# Designing an Antibody Fv Against a Helicobacter Aldolase/Epimerase Domain

This site places exposed hydrophobic groups beside charges of both signs, so a binder must cover the former without burying the latter unpaired. The target is a dihydroneopterin aldolase/epimerase domain-containing protein from an unclassified Helicobacter. All structures and outcomes here come from computation rather than measurement.

Target sequence: MQSLTLIIENFELEAIIGILDFERKIPQKILLEGVFTYDYHDKDFIDYIRVKNLIKELLETKQYGLIEEALLDIIKHLKQNFNPITSISLTLKKPQITNDCIVGVKVNKTF

Starting Fv: VH: QVQLQESGPGLVKPSETLSLTCSVSGGSISFPQLTWIRQPPGKGLEWVGYILSNRITNYNPSLKSRITISVAPSKNHFSLELTSMTAADTAVYYCARDDQKENKFSEYWGQGTLVTVSS VL: DIVMTQSPVSLPVTPGEPASISCNSSQSLVNDFGINMVDWYLQKPGQSPKLMIYLASYRAFGVPDRFSGSGSGTDFTLKISRVEAEDVGVYYCMQSQQKPATFGPGTRVDIK

Predicted starting complex, target first:
């Protein structure tokens, strides 16, 4: 058994996210970064295309409110669909919401 | 396509509590905003409040102490409770829900239900 | 509360002609993010209101491209490039910059 890490960086999406009235109406650019540790054996690996597609589908269809809620729900779905994952670090940022900084939330979860 | 239908009493006595339910079906988004709006007869529209799917609420400050908006666990219906009814609360009450399709926002309204406050 | 006003109160139109409706607010409707917090609704006779334009200039899903919105700050306009018979009704603007959201008094668009 080996512990390997899948890395996703600079994953840009447009999504409905946030609780402000205008955030519910128009998509905003979001930036995701993720680190996914998993148990590897017998050439079983985590398909990064399927990981990306699941994250994209959830953000495009769920239209989450708080970033915290989005990250926790996404992590739940990732573990359910990719059982070998042993830890997830996932960050979601809203680079366009302010003009003087980039705000975001990071969640680290070990299973 | 999103469809909504209001239900509840058409007549309420002064000081009593109005309880309305909106049944909701269809739509493509999983975390909708669910809204109540009212229109006094022959007058313009007045926003009452909304609830998000995570149960965060936002109420019209002039009504805030009298409003409770809630949503069923299945999210197939949501409700408005408005306490201490007076004649000023006589209106057609609408429920509404948002949706997104092809990157365009939409808001769908029920047909409305008239609530009359009368002794 | 932010007061919304509309002009004209009544707008008789002939099918095929353009129409223009104005909305004015007592305070700026630009939020801290540079977004104009104004929506436009049409209430056809005997029907519930329908969202036409959101955030000043975006057409809602299913709204024909003959409808357009413009403006910023305190002055906003809804335009219909060529009016059709189905466009009759009362048009309301609404601000969501401050709670409570408030509607304008409406502009009645009628044929002739």
């Amino acid at each position: 058994m080996q512990s390997l890490t899948l890395i996703i960086e600079n994953f840009e999406l447009e999504a409905i996210i946030g609780i402000l009235d205008f955030e519910r109406k128009i998509p905003q650019k979001i930036l995701l970064e993720g680190v996914f540790t998993y148990d590897y054996h017998d050439k079983d690996f985590i398909d990064y295309i399927r990981v990306k597609n699941l994250i994209k589908e959830l953000l495009e269809t769920k239209q989450y409110g708080l970033i915290e809620e989005a990250l926790l729900d996404i992590i739940k779905h990732l573990k359910q669909n990719f059982n070998p994952i042993t830890s997830i670090s996932l960050t979601l940022k809203k680079p366009q919401i302010t003009n003087d900084c980039i705000v975001g939330v990071k969640v680290n979860k070990t299973f | 396509q999103v469809q909504l239908q209001e239900s509840g009493p058409g007549l309420v006595k002064p000081s009593e509590t109005l309880s309305l339910t909106c049944s909701v079906s269809g739509g493509s988004i999983s975390f909708p905003q669910l809204t109540w709006i009212r229109q006094p007869p022959g007058k313009g529209l007045e926003w009452v409040g909304y609830i998000l799917s995570n149960r965060i609420t936002n109420y019209n400050p002039s009504l805030k102490s009298r409003i409770t908006i809630s949503v069923a666990p299945s999210k197939n219906h949501f409700s408005l409770e408005l306490t201490s009814m007076t004649a000023a609360d006589t209106a057609v009450y609408y429920c509404a829900r948002d949706d997104q399709k092809e990157n365009k926002f939409s808001e769908y309204w029920g047909q409305g239900t008239l609530v009359t406050v009368s002794s | 509360d932010i007061v919304m006003t509309q002009s004209p109160v009544s707008l008789p139109v002939t099918p095929g002609e353009p129409a223009s409706i104005s909305c004015n607010s007592s305070q700026s409707l630009v939020n801290d993010f540079g977004i104009n917090m104004v929506d436009w609704y049409l209430q056809k006779p005997g029907q519930s209101p329908k969202l036409m334009i959101y955030l000043a200039s975006y057409r809602a899903f299913g709204v024909p491209d003959r409808f357009s919105g413009s403006g910023s700050g305190t002055d906003f306009t809804l335009k219909i490039s060529r009016v059709e018979a189905e466009d009759v009704g009362v048009y309301y603007c609404m601000q969501s910059q401050q709670k409570p959201a408030t509607f304008g008094p409406g502009t009645r668009v009628d044929i002739k």

Numbering runs sequentially along each chain and follows no antibody scheme. Each trial modifies the baseline, the best design so far.

## 1. CDR-H2 and the light-chain framework

Heavy-chain Tyr50→Phe alters a residue grazing target Asp21, and light-chain Tyr54→Glu replaces a ring lying against target Lys25. The variant's predicted bond with the target is far weaker than the baseline's. No reliable pose emerges. Glutamate could in principle pair with the lysine, but losing the ring, or the Tyr50 hydroxyl, may cost more.

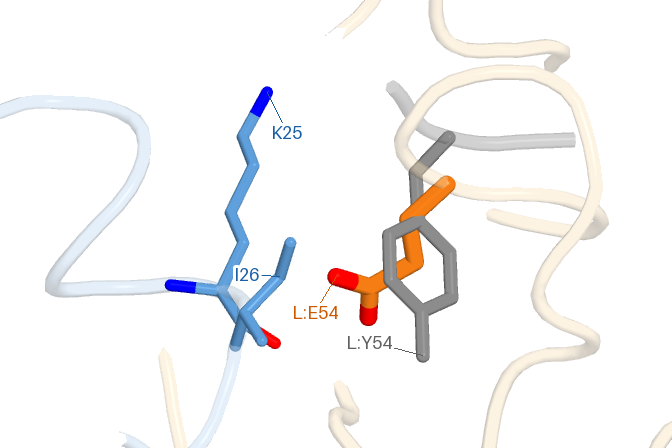
Light-chain Tyr54→Glu near target Lys25 and Ile26, with the old side chain gray, the new one orange and target residues blue. Throughout, dashed lines are the polar contacts of just the one model drawn; the text counts only contacts that most of the models share.

## 2. CDR-H1 and CDR-H3

Heavy-chain Ile29→Val shortens a contact with target Gln63. Heavy-chain Gln100→Val replaces a residue that touches target Ile16 and Gln63 and hydrogen-bonds to the Lys25 backbone. Per the model, binding moves downward. Both valines reach Gln63, but position 100 loses Ile16 and its hydrogen bond, a plausible cause.

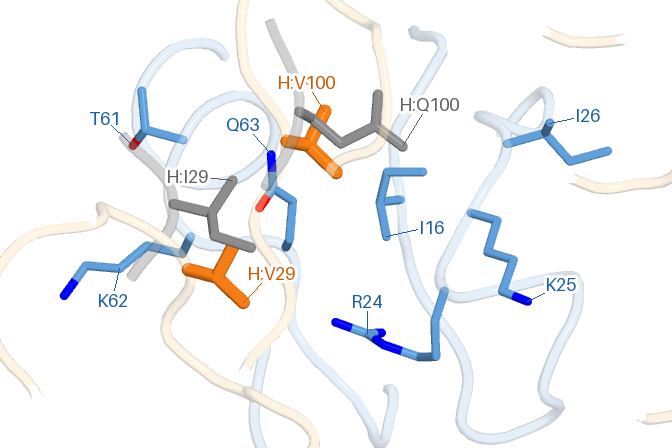
Heavy-chain Gln100→Val and Ile29→Val with target Ile16, Lys25 and Gln63.

## 3. CDR-H2 and CDR-L1

Heavy-chain Leu52→Val shortens the side chain against target Ile19, while light-chain Asp39→Ser removes the salt-bridge partner of target Lys25. This variant is predicted to be a far weaker binder, and its placement is uncertain. Leaving a covered lysine without its countercharge may be costly, although lost hydrophobic packing could also contribute.

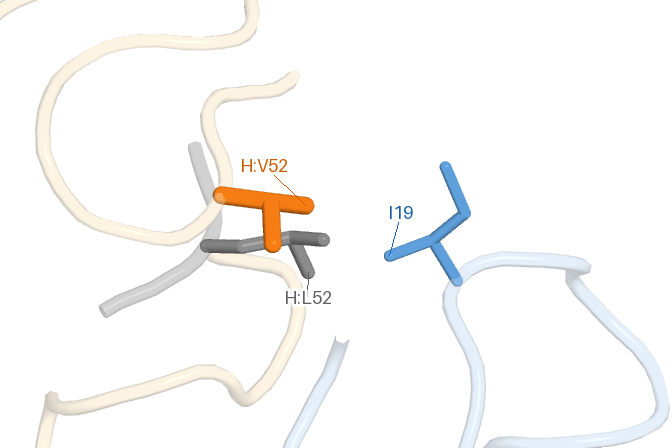
Heavy-chain Leu52→Val beside target Ile19, overlaid on the earlier design's pose.

## 4. CDR-H1 and CDR-L1

Heavy-chain Ser30→Lys alters a contact with target Lys62, and light-chain Phe33→Glu replaces a ring against target Leu20, Phe22 and Ile97. Predicted binding is down against the baseline. Lys30 gains a backbone hydrogen bond with Lys62 and a salt bridge with target Asp73, but Glu33 loses Leu20. Placing a carboxylate on a hydrophobic patch probably outweighs those gains.

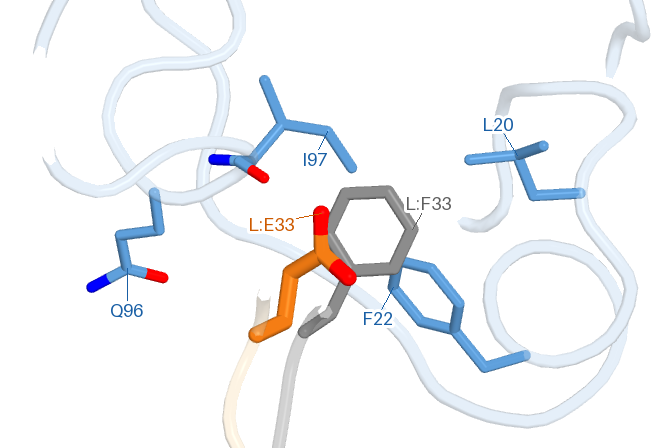
Light-chain Phe33→Glu with target Leu20, Phe22 and Ile97.

## 5. CDR-H1 and CDR-L2

Heavy-chain Phe31→Ala removes a ring resting on target Lys62 and Tyr64. Light-chain Leu55→His changes a contact with target Phe22, Lys25 and Ile26. Judged against the baseline, the pair confers greatly diminished predicted binding. The complex cannot be modelled confidently, perhaps because both chains surrender nonpolar surface at once.

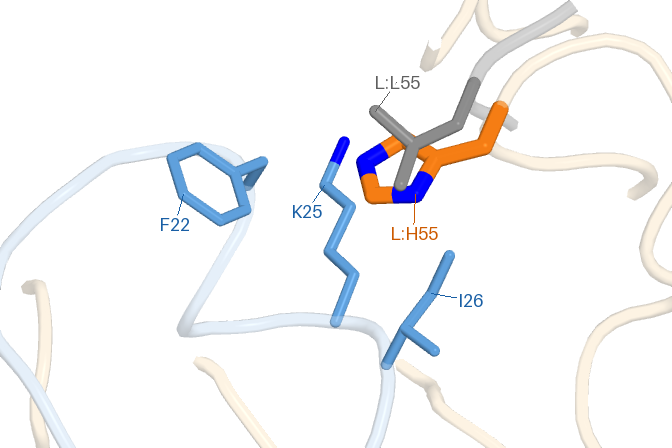
Light-chain Leu55→His near target Phe22, Lys25 and Ile26.

## 6. Two positions in CDR-L1

Light-chain Phe33→Val shrinks the residue covering target Leu20, Phe22 and Ile97, while light-chain Met37→Phe stiffens one touching target Asp21 and Phe22. The variant behaves in the model as a compromised binder, without a dependable pose. Moving the ring to position 37 apparently does not compensate; valine may be too short, or phenylalanine too bulky.

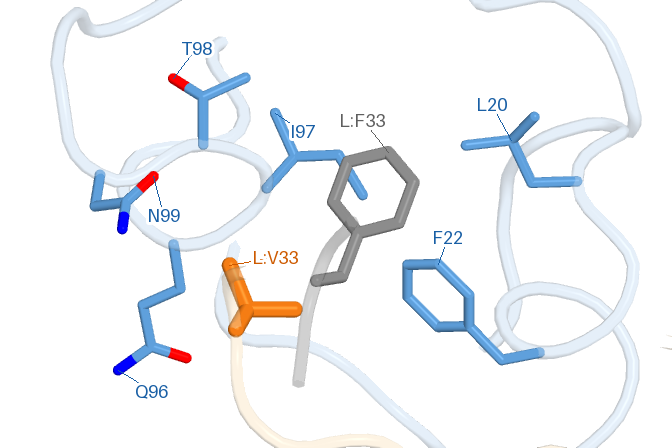
Light-chain Phe33→Val with target Leu20, Phe22 and Ile97.

## 7. Two positions in CDR-H1

Heavy-chain Ser30→Asp changes the residue against target Lys62, and heavy-chain Pro32→Arg replaces one with no consistent target contact. The predicted bond with the target is far stronger, and this variant becomes the baseline.

Arg32 lies along target Gln63 and hydrogen-bonds to it and to the Thr61 backbone, while Asp30 only brushes Lys62. Heavy-chain Phe31 gains target Asp73, and heavy-chain Leu52 gains target Arg24. Arginine's reach and hydrogen-bond donors offer a likely explanation, but releasing the proline constraint or adding a negative charge near Lys62 may also matter.

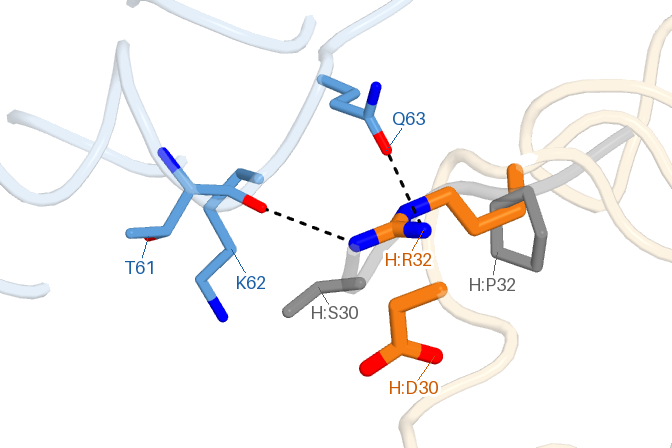
Heavy-chain Pro32→Arg and Ser30→Asp with target Thr61, Lys62 and Gln63.

## 8. CDR-H3 and CDR-L1

Heavy-chain Phe105→Tyr adds a hydroxyl to the ring against target Arg24 and Lys25, and light-chain Ile35→Tyr enlarges a contact with target Phe22. Per the model, binding moves upward, and both substitutions join the baseline.

Tyr105 keeps the same partners, while Tyr35 spans Phe22 and target Ile26. Heavy-chain Phe31 and Asn54 gain target Glu69 and Leu66, respectively. Broader coverage plausibly helps, even though heavy-chain Arg32 loses its Thr61 hydrogen bond and approaches the like-charged Arg24. Neither tyrosine can be credited alone.

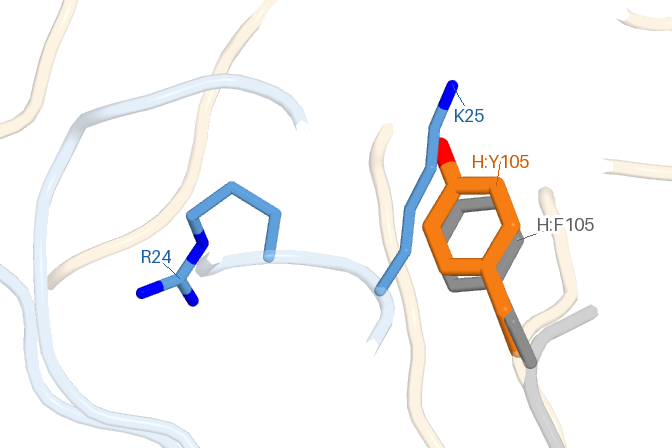
Heavy-chain Phe105→Tyr beside target Arg24 and Lys25.

## 9. The CDR-H1 and CDR-L1 phenylalanines

Heavy-chain Phe31→Tyr modifies the ring against target Lys62, Tyr64, Glu69 and Asp73, and light-chain Phe33→Tyr modifies the one against target Phe22 and Ile97. The variant is predicted to be about as effective a binder, so the baseline stands. Tyr31 loses Asp73, while Tyr33 adds target Leu20. Retaining both rings seems to preserve the essential packing.

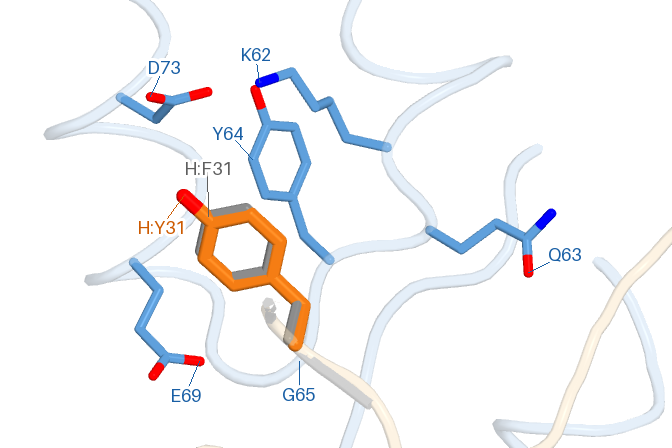
Heavy-chain Phe31→Tyr with target Lys62, Tyr64, Glu69 and Asp73.

## 10. CDR-H1 and CDR-H3

Heavy-chain Arg32→Tyr replaces the residue against target Gln63 and near target Arg24, while heavy-chain Asp99→Met changes one skimming Gln63. Computed binding is down. Tyr32 still contacts Gln63 and Met99 remains peripheral, but heavy-chain contacts with target Glu69 and Leu66 rearrange. Removing the like-charge pairing is evidently insufficient, and the contacts do not identify a clear cause.

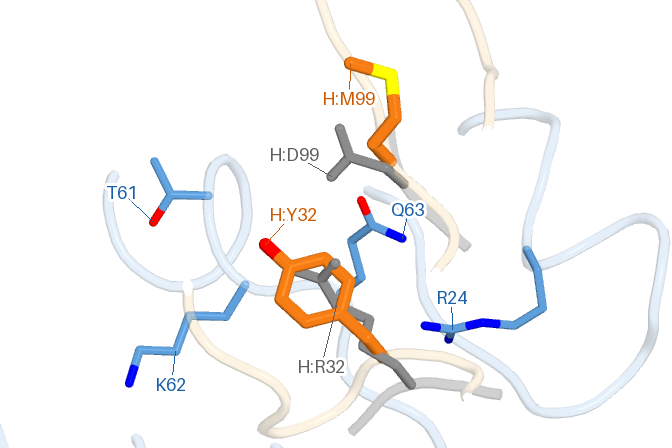
Heavy-chain Arg32→Tyr and Asp99→Met with target Arg24 and Gln63.

## 11. CDR-L1 and the light-chain framework

Light-chain Phe33→Leu replaces the ring on target Phe22 and Ile97, and light-chain Tyr54→Met replaces the ring on target Lys25. Judged against the baseline, the pair confers diminished predicted binding. Both residues keep their partners, although light-chain Asp39 now sits near the like-charged target Asp21. Hydrophobicity alone may not replace a flat aromatic face at one or both positions.

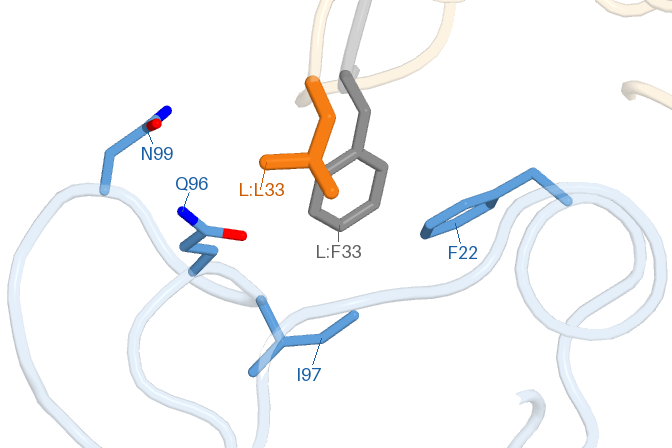
Light-chain Phe33→Leu with target Phe22 and Ile97.

## 12. Adjacent positions in CDR-H1

Heavy-chain Phe31→Arg replaces the ring against target Lys62, Tyr64, Glu69 and Asp73, and heavy-chain Arg32→Tyr changes the contact with target Gln63. The variant behaves in the model as a severely compromised binder. Arg31 retains Tyr64 and a backbone hydrogen bond to target Arg24, but loses both acidic neighbors and brings positive charge near Lys62. Tyr32 scarcely reaches Gln63. Repulsion probably compounds the lost packing.

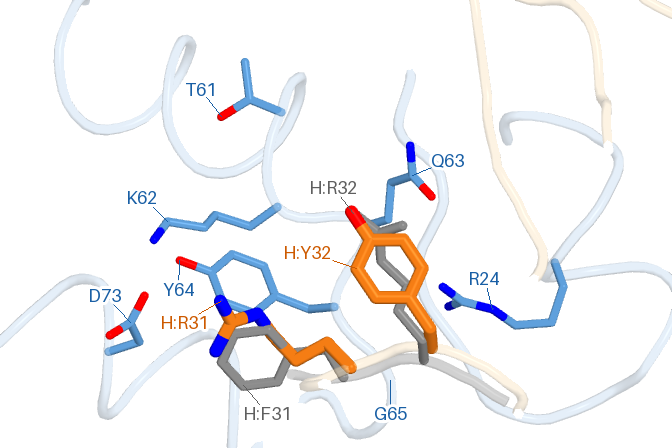
Heavy-chain Phe31→Arg and Arg32→Tyr with target Arg24, Lys62, Gln63 and Tyr64.

## 13. CDR-H2 and CDR-H3

Heavy-chain Ser53→Phe replaces a hydrogen-bond partner of target Glu69, and heavy-chain Tyr105→Leu replaces the ring on target Arg24 and Lys25. The predicted bond with the target is weaker. Phe53 reaches target Ile19, Arg24 and Gly65, but Leu105 keeps only Lys25, and heavy-chain Phe31 loses target Lys62 and Asp73. The added bulk may disturb packing that already fits.

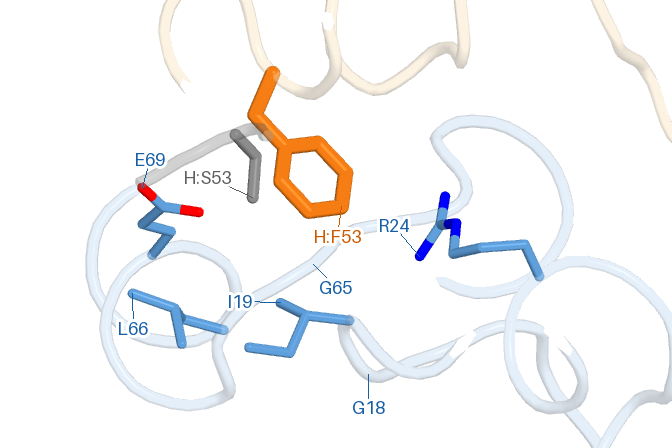
Heavy-chain Ser53→Phe with target Ile19, Arg24, Gly65 and Glu69.

## 14. CDR-L1 and CDR-L3

Light-chain Phe33→Tyr modifies the ring on target Phe22 and Ile97, while light-chain Ser96→Asp replaces a hydrogen-bond partner of target Asp21. Per the model, binding moves neither clearly up nor down, and neither substitution is kept. Tyr33 again adds target Leu20. Asp96 forms a salt bridge with target Lys25 but crowds Asp21, which gains polar partners including light-chain Lys99. Attraction and repulsion may roughly cancel.

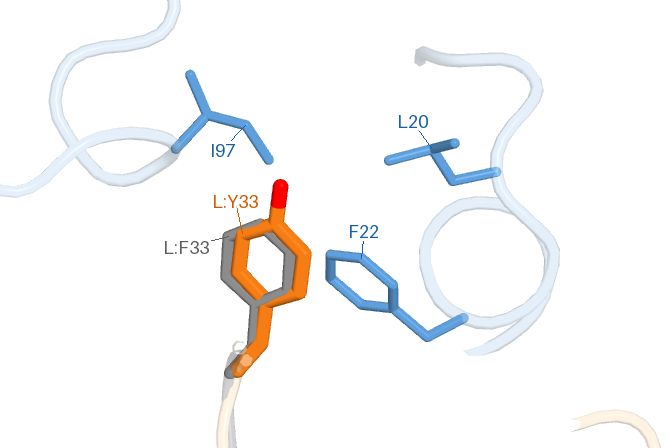
Light-chain Phe33→Tyr with target Leu20, Phe22 and Ile97.

## 15. CDR-H3 and CDR-L2

Heavy-chain Asp99→Asn neutralizes a residue skimming target Gln63, and light-chain Leu55→Phe enlarges one against target Lys25 and Ile26. This variant is predicted to be a weaker binder. Phe55 adds target Phe22 and Asn99 remains peripheral, while the heavy chain loses contacts with target Glu69 and Leu66. The ring may shift the fit, although both Asp99 replacements accompany losses, so its charge could matter.

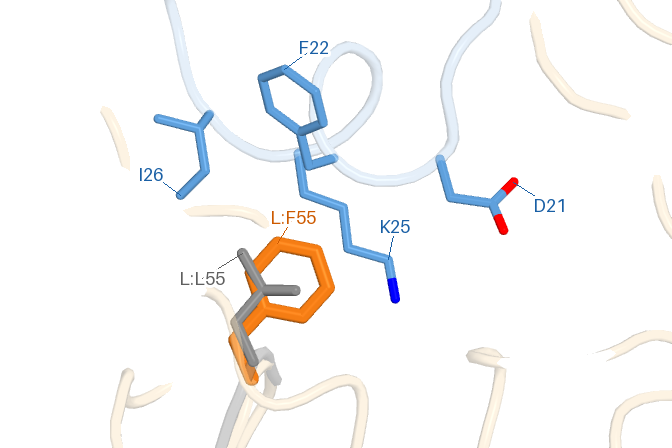
Light-chain Leu55→Phe with target Phe22, Lys25 and Ile26.

## 16. CDR-H1 and CDR-H3

Heavy-chain Phe31→Gln replaces the ring against target Lys62, Tyr64, Glu69 and Asp73. Heavy-chain Gln100→Asn shortens the residue that touches target Ile16 and hydrogen-bonds with target Lys25 and Gln63. Predicted binding is down. Gln31 loses Glu69 and Asp73, while Asn100 keeps its packing but hydrogen-bonds to the target Arg24 backbone instead. Both the ring's breadth and glutamine's reach at position 100 may contribute.

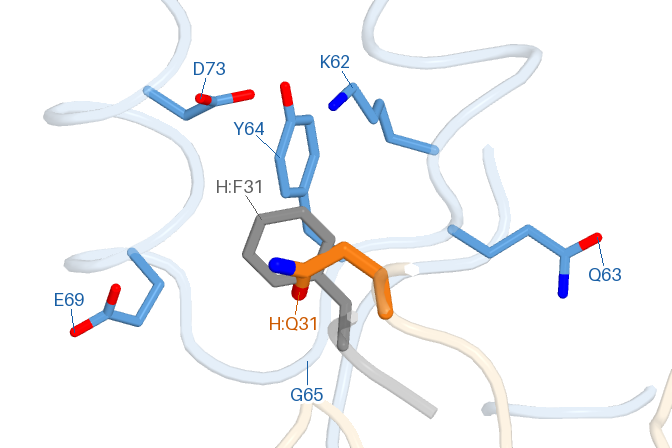
Heavy-chain Phe31→Gln with target Lys62, Tyr64, Glu69 and Asp73.

## 17. The light-chain framework and CDR-L2

Light-chain Tyr54→Arg replaces the ring on target Lys25, and light-chain Leu55→Gln alters the contact with Lys25 and target Ile26. Judged against the baseline, the pair confers greatly diminished predicted binding, and no credible pose is found. Arginine may repel the lysine, while glutamine offers a poorer surface for isoleucine.

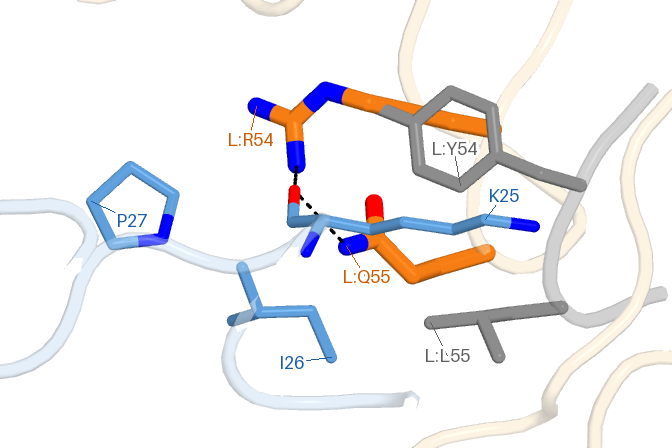
Light-chain Leu55→Gln and Tyr54→Arg near target Lys25, Ile26 and Pro27.

## The resulting design

The best design is that of trial 8, carrying heavy-chain Ser30→Asp, Pro32→Arg and Phe105→Tyr with light-chain Ile35→Tyr. It is predicted to bind far better than the starting Fv, through a confidently modelled interface.

Final Fv: VH: QVQLQESGPGLVKPSETLSLTCSVSGGSIDFRQLTWIRQPPGKGLEWVGYILSNRITNYNPSLKSRITISVAPSKNHFSLELTSMTAADTAVYYCARDDQKENKYSEYWGQGTLVTVSS VL: DIVMTQSPVSLPVTPGEPASISCNSSQSLVNDFGYNMVDWYLQKPGQSPKLMIYLASYRAFGVPDRFSGSGSGTDFTLKISRVEAEDVGVYYCMQSQQKPATFGPGTRVDIK

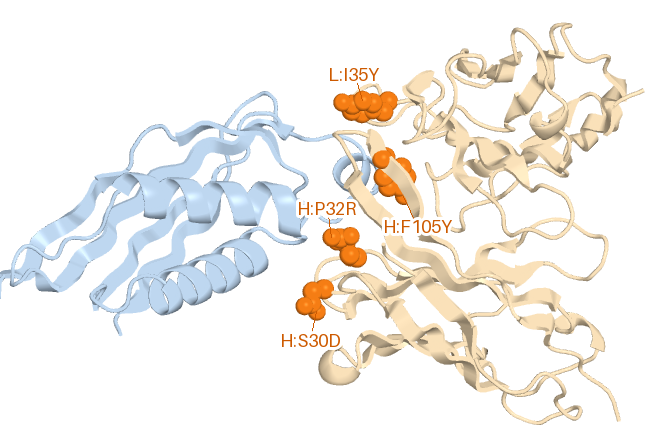
The final complex, with the target pale blue, the binder pale orange and side chains that differ from the start shown as orange spheres.

## What the predictions favor

Because substitutions came in pairs, preferences at individual positions remain inferences. On the target's Phe22, Ile26 and Ile97 patch, the predictions favor an aromatic residue at light-chain 33, tyrosine at light-chain 35 and leucine at light-chain 55. Target Arg24 and Lys25 appear to suit aromatic cover from heavy-chain Tyr105 and light-chain Tyr54, with countercharges from heavy-chain Asp98 and light-chain Asp39.

Along target Lys62, Gln63 and Tyr64, the favored heavy-chain arrangement is Asp30, phenylalanine or tyrosine at 31, Arg32 and Gln100, whose amide also reaches the target Lys25 backbone. Heavy-chain Leu52 covers target Ile19, and heavy-chain Ser53 supplies a small hydrogen-bond partner for target Glu69.

The predictions disfavor replacing the interface rings with aliphatic, polar or charged side chains, putting polar groups at light-chain 55, and bringing positive charge against target Lys25 or, from heavy-chain 31, against target Lys62. An added salt bridge or contact offers no assured benefit when the surrounding packing suffers.